A surface crowded with carboxylates poses a chemical problem: a binder must pay for stripping water from those charges while also fitting the aromatic rings and exposed backbone between them. The site considered here, on a cytosine methyltransferase from an Acidobacteriota bacterium, was such a surface, and the binder was a nanobody. All structures and outcomes below were predicted by computation, and none was measured.

Target sequence: MSHIFNRKRTEKQRKELRNSGTAAEAMLWKHLQRRQILGKKFRRQEGIGPYIVDFYCPECRVIVELDGAPHFEADEQEYDAERTNYLEELGMKVIRFENRTLYEDTERVLETIKQELRGRERR

Starting nanobody: EVQLVESGGGLVQPGGSLRLSCAASGRTSSILTMAWYRQAPGKGRELVAGIYWSGRTGYADSVKGRFTISRDNAKNTLYLQMNSLRPEDTAVYYCAASRGVLSSRQFYNEDLYKYWGQGTLVTVSS

Structure prediction before any mutation:
């Protein structure tokens, strides 16, 4: 188990992983885990109703999702709206970032998350 | 527990067609998303097509217009109709299933598919 996760990666492989959707989730998780953001707990890949969300803060009811290209279906806008409506009707706030934004301006992504958490602390 | 078994692979000439099947058994009523993935020799696995429990479908750009995913709920079977096959479609094709409704982006995240078949080989060659 641990041997597999300790494999050393080349710089090319690390760059390719950083550009994938899975790598972006791992990068953001490193910043969210262990209550690093305003002391709040995040859970990853949390099931809420029929949906699986990327990151969820129960204390603030904030959902953070990464939205990376490519999308493989033309009518995904209607589907994403239905998903968002469901989550918002449950009292959740959904914020989304493109993978590129996370990589190019990580501090802005984290500050935006902090602002949303502060806005919901008393709820 | 859910088990997935693919069938219908084989050798076909460029321009030909094949229909793949994926029979699902076990506690299948909780499956909300299914997809086809493929893995060419020496390459990583890639998403081909996906279908929600509602019947909505999606396709990778490389197969759009040539492949059709469908599902028969009465038989718990997922299908992939592959038309106008090209040599680059040569791969082992895998059926995958998730208990969650996946977003467009999440279809590409292999970790969200709890169940996988053993694969069926499709070879497109003259």
């Amino acid at each position: 188990m641990s041997h597999i996760f300790n494999r050393k990666r080349t710089e090319k492989q690390r760059k390719e992983l950083r550009n994938s959707g899975t790598a972006a989730e791992a990068m953001l998780w490193k910043h969210l885990q262990r209550r690093q953001i305003l002391g709040k707990k995040f859970r990853r890949q949390e099931g809420i109703g029929p949906y699986i969300v990327d990151f969820y803060c129960p204390e603030c009811r904030v959902i953070v999702e990464l939205d990376g290209a490519p999308h493989f279906e033309a009518d995904e806008q209607e589907y994403d709206a239905e998903r968002t409506n469901y989550l918002e009707e449950l009292g959740m706030k959904v914020i989304r970032f493109e993978n590129r934004t996370l990589y190019e301006d990580t501090e802005r992504v984290l500050e935006t998350i902090k602002q949303e958490l502060r806005g919901r602390e008393r709820r | 527990e859910v088990q997935l078994v693919e069938s219908g692979g084989g050798l076909v000439q460029p321009g030909g067609s094949l229909r793949l099947s994926c029979a699902a058994s076990g506690r299948t009523s909780s499956i909300l998303t299914m997809a086809w993935y493929r893995q060419a020799p020496g390459k990583g696995r890639e998403l081909v097509a996906g279908i929600y429990w509602s019947g909505r479908t999606g396709y990778a750009d490389s197969v759009k217009g040539r492949f059709t995913i469908s599902r028969d709920n009465a038989k718990n079977t997922l299908y992939l109709q592959m038309n106008s096959l090209r040599p680059e479609d040569t791969a082992v094709y895998y059926c995958a299933a998730s208990r969650g409704v996946l977003s467009s982006r999440q279809f590409y995240n292999e970790d969200l598919y709890k169940y996988w078949g053993q694969g069926t080989l499709v070879t497109v060659s003259s």

Numbering runs sequentially along each chain, not by an antibody scheme. Residues belong to the binder unless marked as the target's. Each variant was built on and compared with the working design, the best one up to that point.

## Variant 1: positions 52, 57 and 107

The replacements were Y to M at position 52 and T to H at position 57, in CDR2, and F to M at position 107, in CDR3. Y52 had rested on target Y79, T57 had grazed target E73, and F107 had lain against target F72. In the prediction, the changes seemed to hurt. No reliable binding geometry emerged, so the loss of two aromatic pairings was only a possible cause.

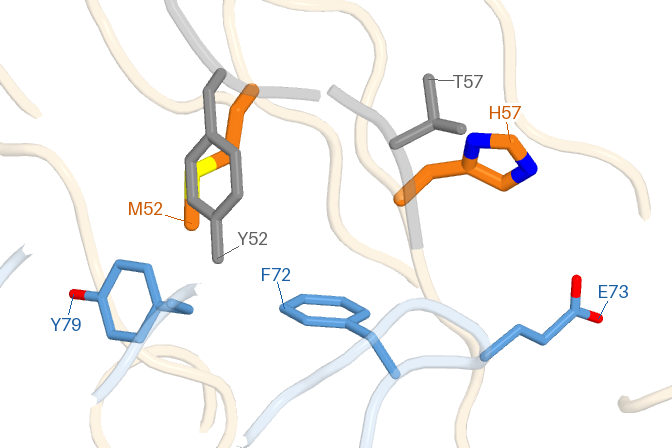
Y to M at position 52 and T to H at position 57, with old side chains gray, new ones orange, and target F72, E73 and Y79 blue. Only one of the repeated predictions is pictured each time, with dashes for its possible hydrogen bonds; a bond that most other predictions lack is treated as absent in the text.

## Variant 2: position 109

N to R at position 109 replaced a CDR3 amide that hydrogen-bonded to target E25. Carrying it, the binder was predicted to bind better, and it became the working design. R109 lay against target G21 and E25 and formed a salt bridge with target D54. Elsewhere, S104 gained hydrogen bonds to target D80 and D111 to target Q45, while R105 lost its bridge to target E25. A longer, positive side chain probably suited this acidic patch in this pose.

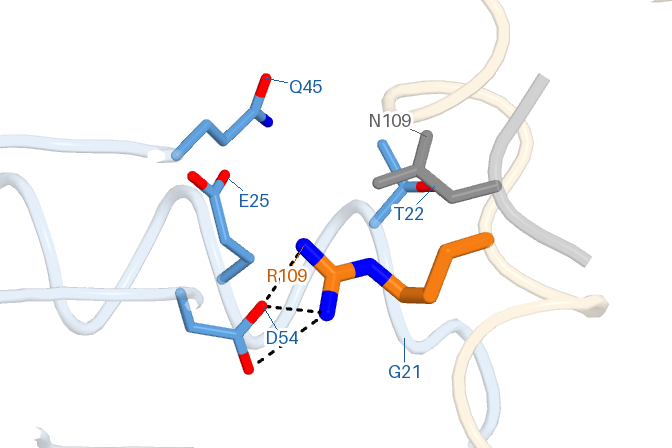
N to R at position 109, with target G21, E25 and D54.

## Variant 3: positions 52, 54 and 106

This variant combined Y to M at position 52, S to M at position 54 and Q to W at position 106. In CDR2, Y52 now only brushed target E76, and S54 hydrogen-bonded to target Y79; in CDR3, Q106 bonded to the backbone of target I52. By the model's reckoning, this was a far weaker binder. It could not be placed with confidence, perhaps because bulky, greasy groups had replaced hydrogen-bonding ones.

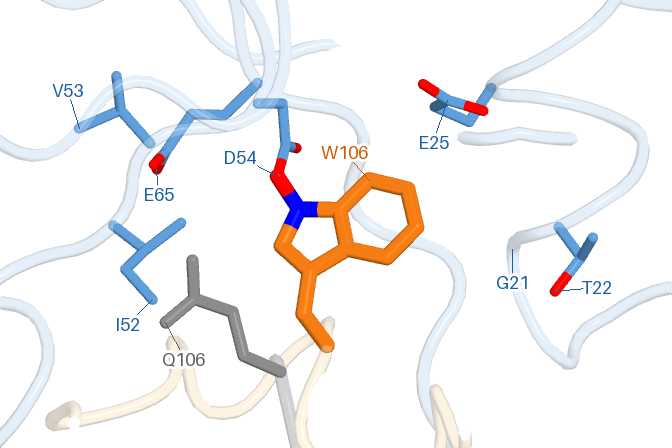
Q to W at position 106, with target I52, V53 and D54.

## Variant 4: position 104

S to R at position 104 removed a CDR3 serine that hydrogen-bonded to target D80 through both backbone and side chain. Relative to the working design, predicted binding deteriorated. R104 lay along target E76 and D80, forming a salt bridge with the latter. In this setting, the ion pair apparently did not repay the lost hydrogen bonds.

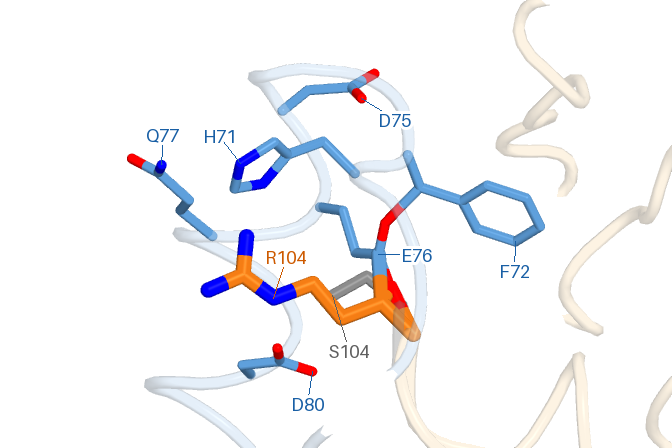
S to R at position 104, with target E76 and D80.

## Variant 5: position 104

S to L at position 104 exchanged the same partner of target D80 for a hydrocarbon side chain. With leucine, the binder was expected to hold the target less avidly. The pose shifted: L104 met target A74, Y108 met target G68, and R105 approached the like charge of target R96. Losing the bonds to target D80 was again a plausible cost.

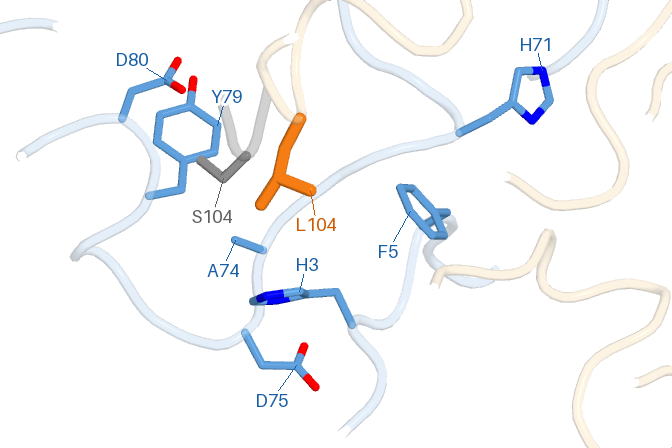
S to L at position 104, with target A74 and D80.

## Variant 6: positions 50, 52 and 104

G to E at position 50 and Y to F at position 52, in CDR2, accompanied S to K at position 104. G50 and Y52 had lightly touched target F72 and E76, respectively, while S104 held target D80. The changes seemed to hurt modelled binding badly. No dependable pose was available to explain why.

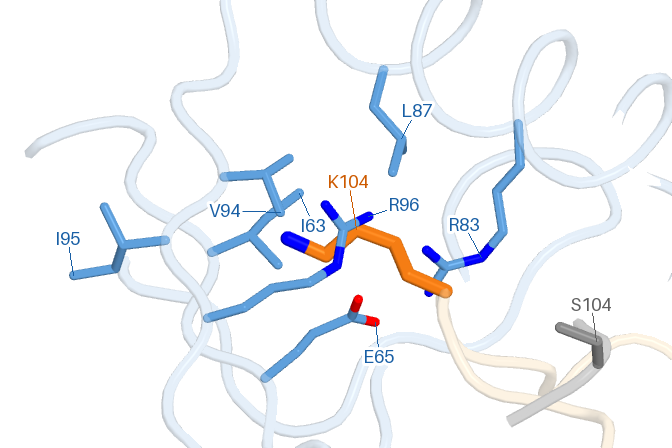
S to K at position 104, with the variant laid onto the earlier pose, near target E65, R83 and R96.

## Variant 7: positions 56, 57 and 103

Next came R to W at position 56, T to S at position 57 and S to D at position 103. In CDR2, R56 had formed a salt bridge with target E76 and leaned on target Y79, while T57 had no steady partner; in CDR3, S103 had touched target R83. Carrying these replacements, the binder was predicted to bind far worse. Its placement was uncertain, but removing a cation and adding an anion probably suited the acidic surface poorly.

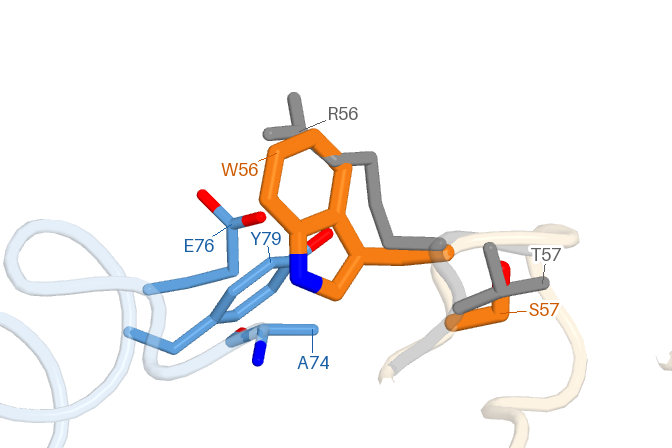
R to W at position 56 and T to S at position 57, laid onto the earlier pose, with target A74, E76 and Y79.

## Variant 8: positions 50, 59 and 104

G to D at position 50 and Y to L at position 59, in CDR2, joined S to R at position 104. G50 had skimmed target F72, Y59 had skimmed target F72 and E73, and S104 had bonded to target D80. The model judged this a weaker binder. Without a trustworthy pose, the loss could not be assigned to any one replacement.

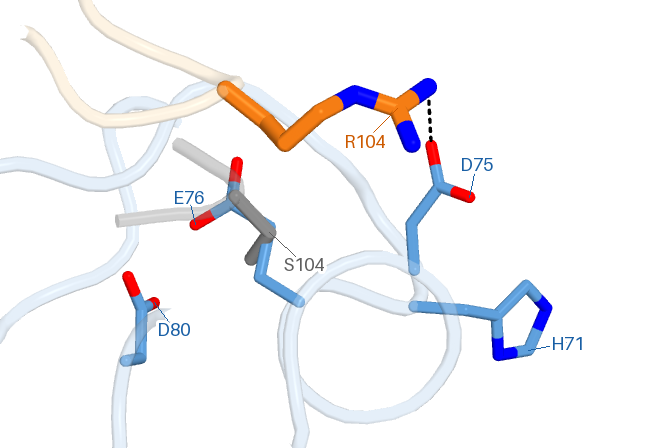
S to R at position 104, with target D75, E76 and D80.

## Variant 9: position 100

G to K at position 100 added a side chain where CDR3 had scarcely reached target P50 and I52. Computed binding improved, and this became the working design. K100 hydrogen-bonded to the backbone of target G49 and stretched across target P50, Y51 and I52. L112 also settled on target I52, although R105 drew near target R96. Lysine probably helped by supplying both a nonpolar stem and a hydrogen-bonding tip.

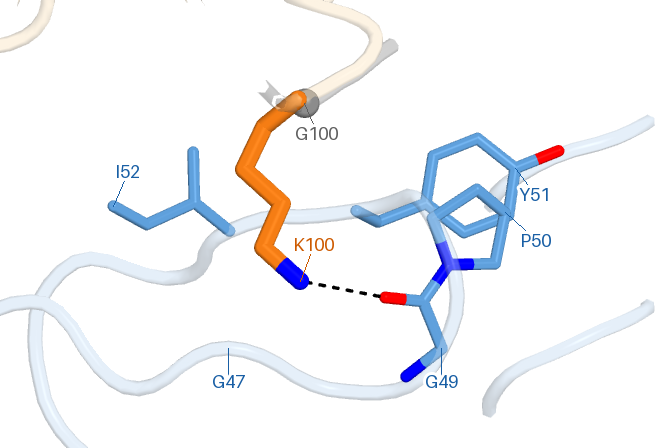
G to K at position 100, with target G49, P50, Y51 and I52.

## Variant 10: positions 52, 53 and 104

Y to T at position 52 and W to K at position 53, in CDR2, came with S to R at position 104. Y52 had rested on target Y79, W53 had lacked a steady contact, and S104 had bonded to target D80. With these, the binder was expected to bind more avidly, and all were carried forward.

In a shifted pose, R104 formed salt bridges with target E73, D75 and E76, while T52 and K53 made no lasting contact. R56 gained a bridge to target E76, and the V101 backbone a bond to target Y79; some packing was lost, including framework L47 on target F72. Since R104 alone had been unfavorable, its value apparently depended on context, whether the CDR2 replacements or the K100 acquired in between.

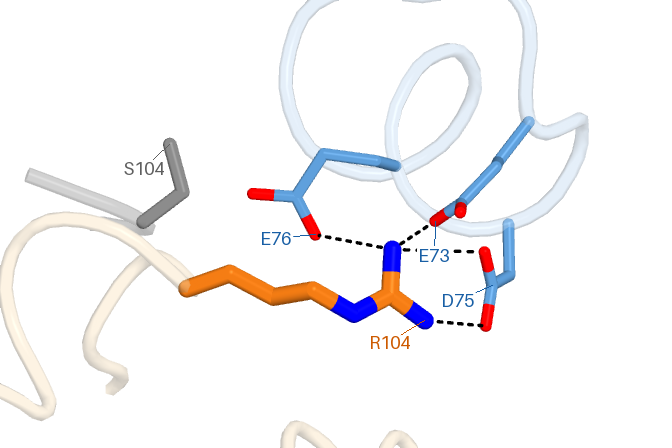
S to R at position 104, with the old binder laid onto the new pose, beside target E73, D75 and E76.

## Variant 11: positions 101, 103 and 109

CDR3 received V to Y at position 101, S to M at position 103 and R to N at position 109. V101 had touched target Y51 and Y79, its backbone bonding to target P50 and Y79. S103 had lain against target Y79 and bonded to it through its backbone, and R109 by now bridged to target E25. The changes seemed to help predicted binding, giving a new working design.

The pose shifted, but the backbone bonds survived. Y101 added packing against target P50, M103 stayed on target Y79, and N109 merely grazed target Q45. Larger side chains may have fitted the target's rings better, though no replacement was tested alone. R109 was evidently dispensable here.

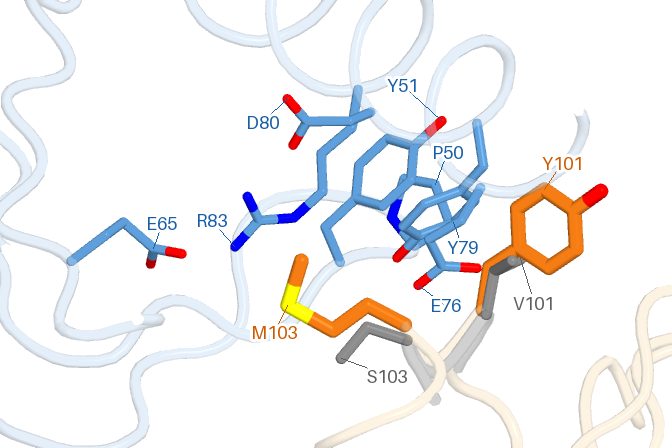
V to Y at position 101 and S to M at position 103, with target P50, Y51 and Y79.

## Variant 12: position 103

M to K at position 103 put a charge on a residue lying against target Y79. Carrying lysine, the binder was predicted to bind worse. In a shifted pose, K103 kept that contact and bridged to target E65 and D67, but sat near target R83, and R105 lost its bridge to target E65. The new cation probably met repulsion and competed with its neighbor.

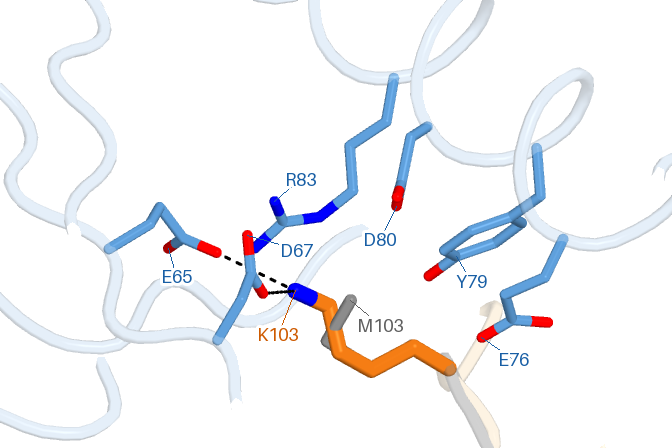
M to K at position 103, with the old binder laid onto the new pose, among target E65, D67, Y79 and R83.

## Variant 13: position 100

K to R at position 100 altered the residue that bonded to the backbone of target G49 and covered target P50 and I52. By the model's reckoning, the variant was a weaker binder. R100 kept those contacts and added target G47, so the contacts did not explain the decline.

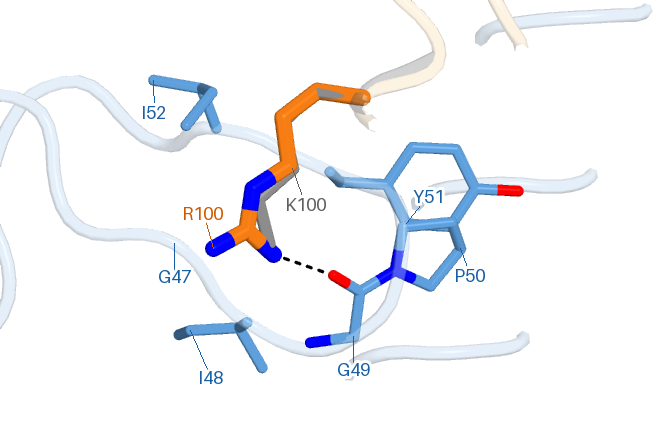
K to R at position 100, with the old binder laid onto the new pose, beside target G47, G49, P50 and I52.

## Variant 14: positions 100, 105 and 112

The CDR3 replacements were K to S at position 100, R to W at position 105 and L to H at position 112. K100 had engaged target G49, P50 and I52, R105 had bridged target D54 and E65 and bonded to the backbone of target L66, and L112 had touched target I52. Predicted binding deteriorated sharply.

The binder moved, leaving S100 on target I52, W105 on target E76, and H112 on target Q45 and I52, while M103 lost its backbone bond to target Y79. Losing the polar contacts of K100 and R105 was a likely cause.

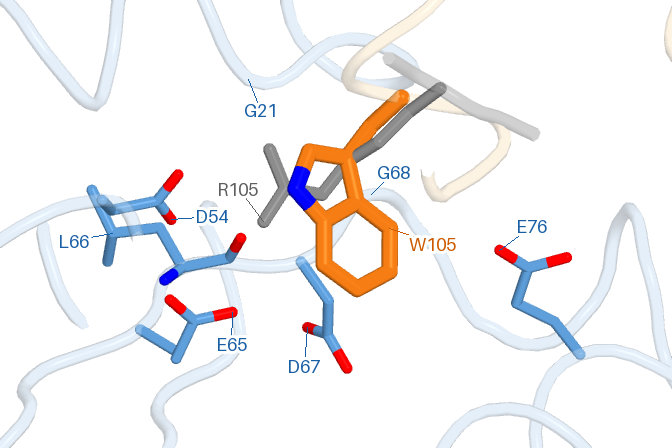
R to W at position 105, with target D54, E65, L66 and E76.

## Variant 15: position 102

L to I at position 102 changed a CDR3 residue in only glancing contact with target I52 and Y79. With isoleucine, the binder was expected to bind far less avidly. The pose shifted, I102 had no stable partner, Y101 lost its packing on target P50, and M103 lost its backbone bond to target Y79. Branching nearer the backbone may have distorted the loop.

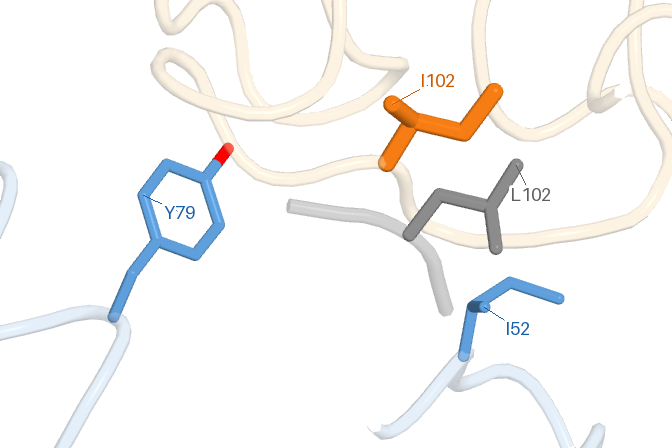
L to I at position 102, with target I52 and Y79.

## The final design and the target's preferences

Variant 11 was the best overall, with a confidently modelled interface and far better predicted binding than the start.

Final nanobody: EVQLVESGGGLVQPGGSLRLSCAASGRTSSILTMAWYRQAPGKGRELVAGITKSGRTGYADSVKGRFTISRDNAKNTLYLQMNSLRPEDTAVYYCAASRKYLMRRQFYNEDLYKYWGQGTLVTVSS

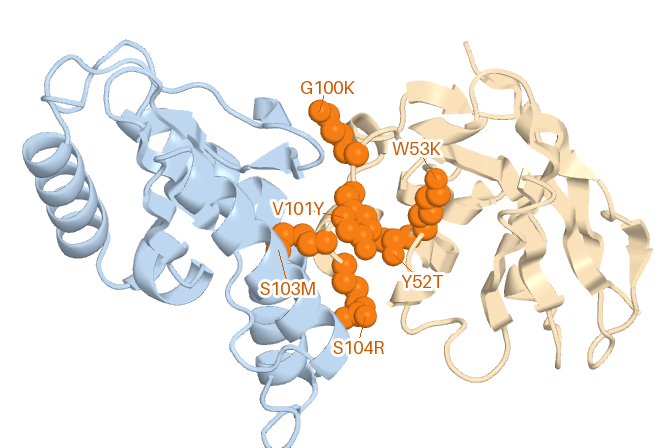
The final complex, with the target pale blue, the binder pale orange, and side chains that differ from the start as orange spheres.

The predictions favored an interface carried mainly by CDR3, with cations placed at specific acids: R105 at target D54 and E65, and R104 and CDR2's R56 at target D75 and E76. R104 was favored only in designs that also had T52, K53 and K100. Along target G49 to I52, they favored lysine over glycine or arginine at position 100, alongside hydrogen bonding from Q106 and nonpolar packing from L112. Large, uncharged Y101 and M103 lay against target Y79 and bonded to it through their backbones, with leucine preferred between them.

They disfavored isoleucine at position 102, lysine at 103 and leucine at 104, as well as combinations that added carboxylates or put tryptophan in place of R56, R105 or Q106. Even on this acidic target, added positive charge was favored only where the surrounding residues and pose suited it.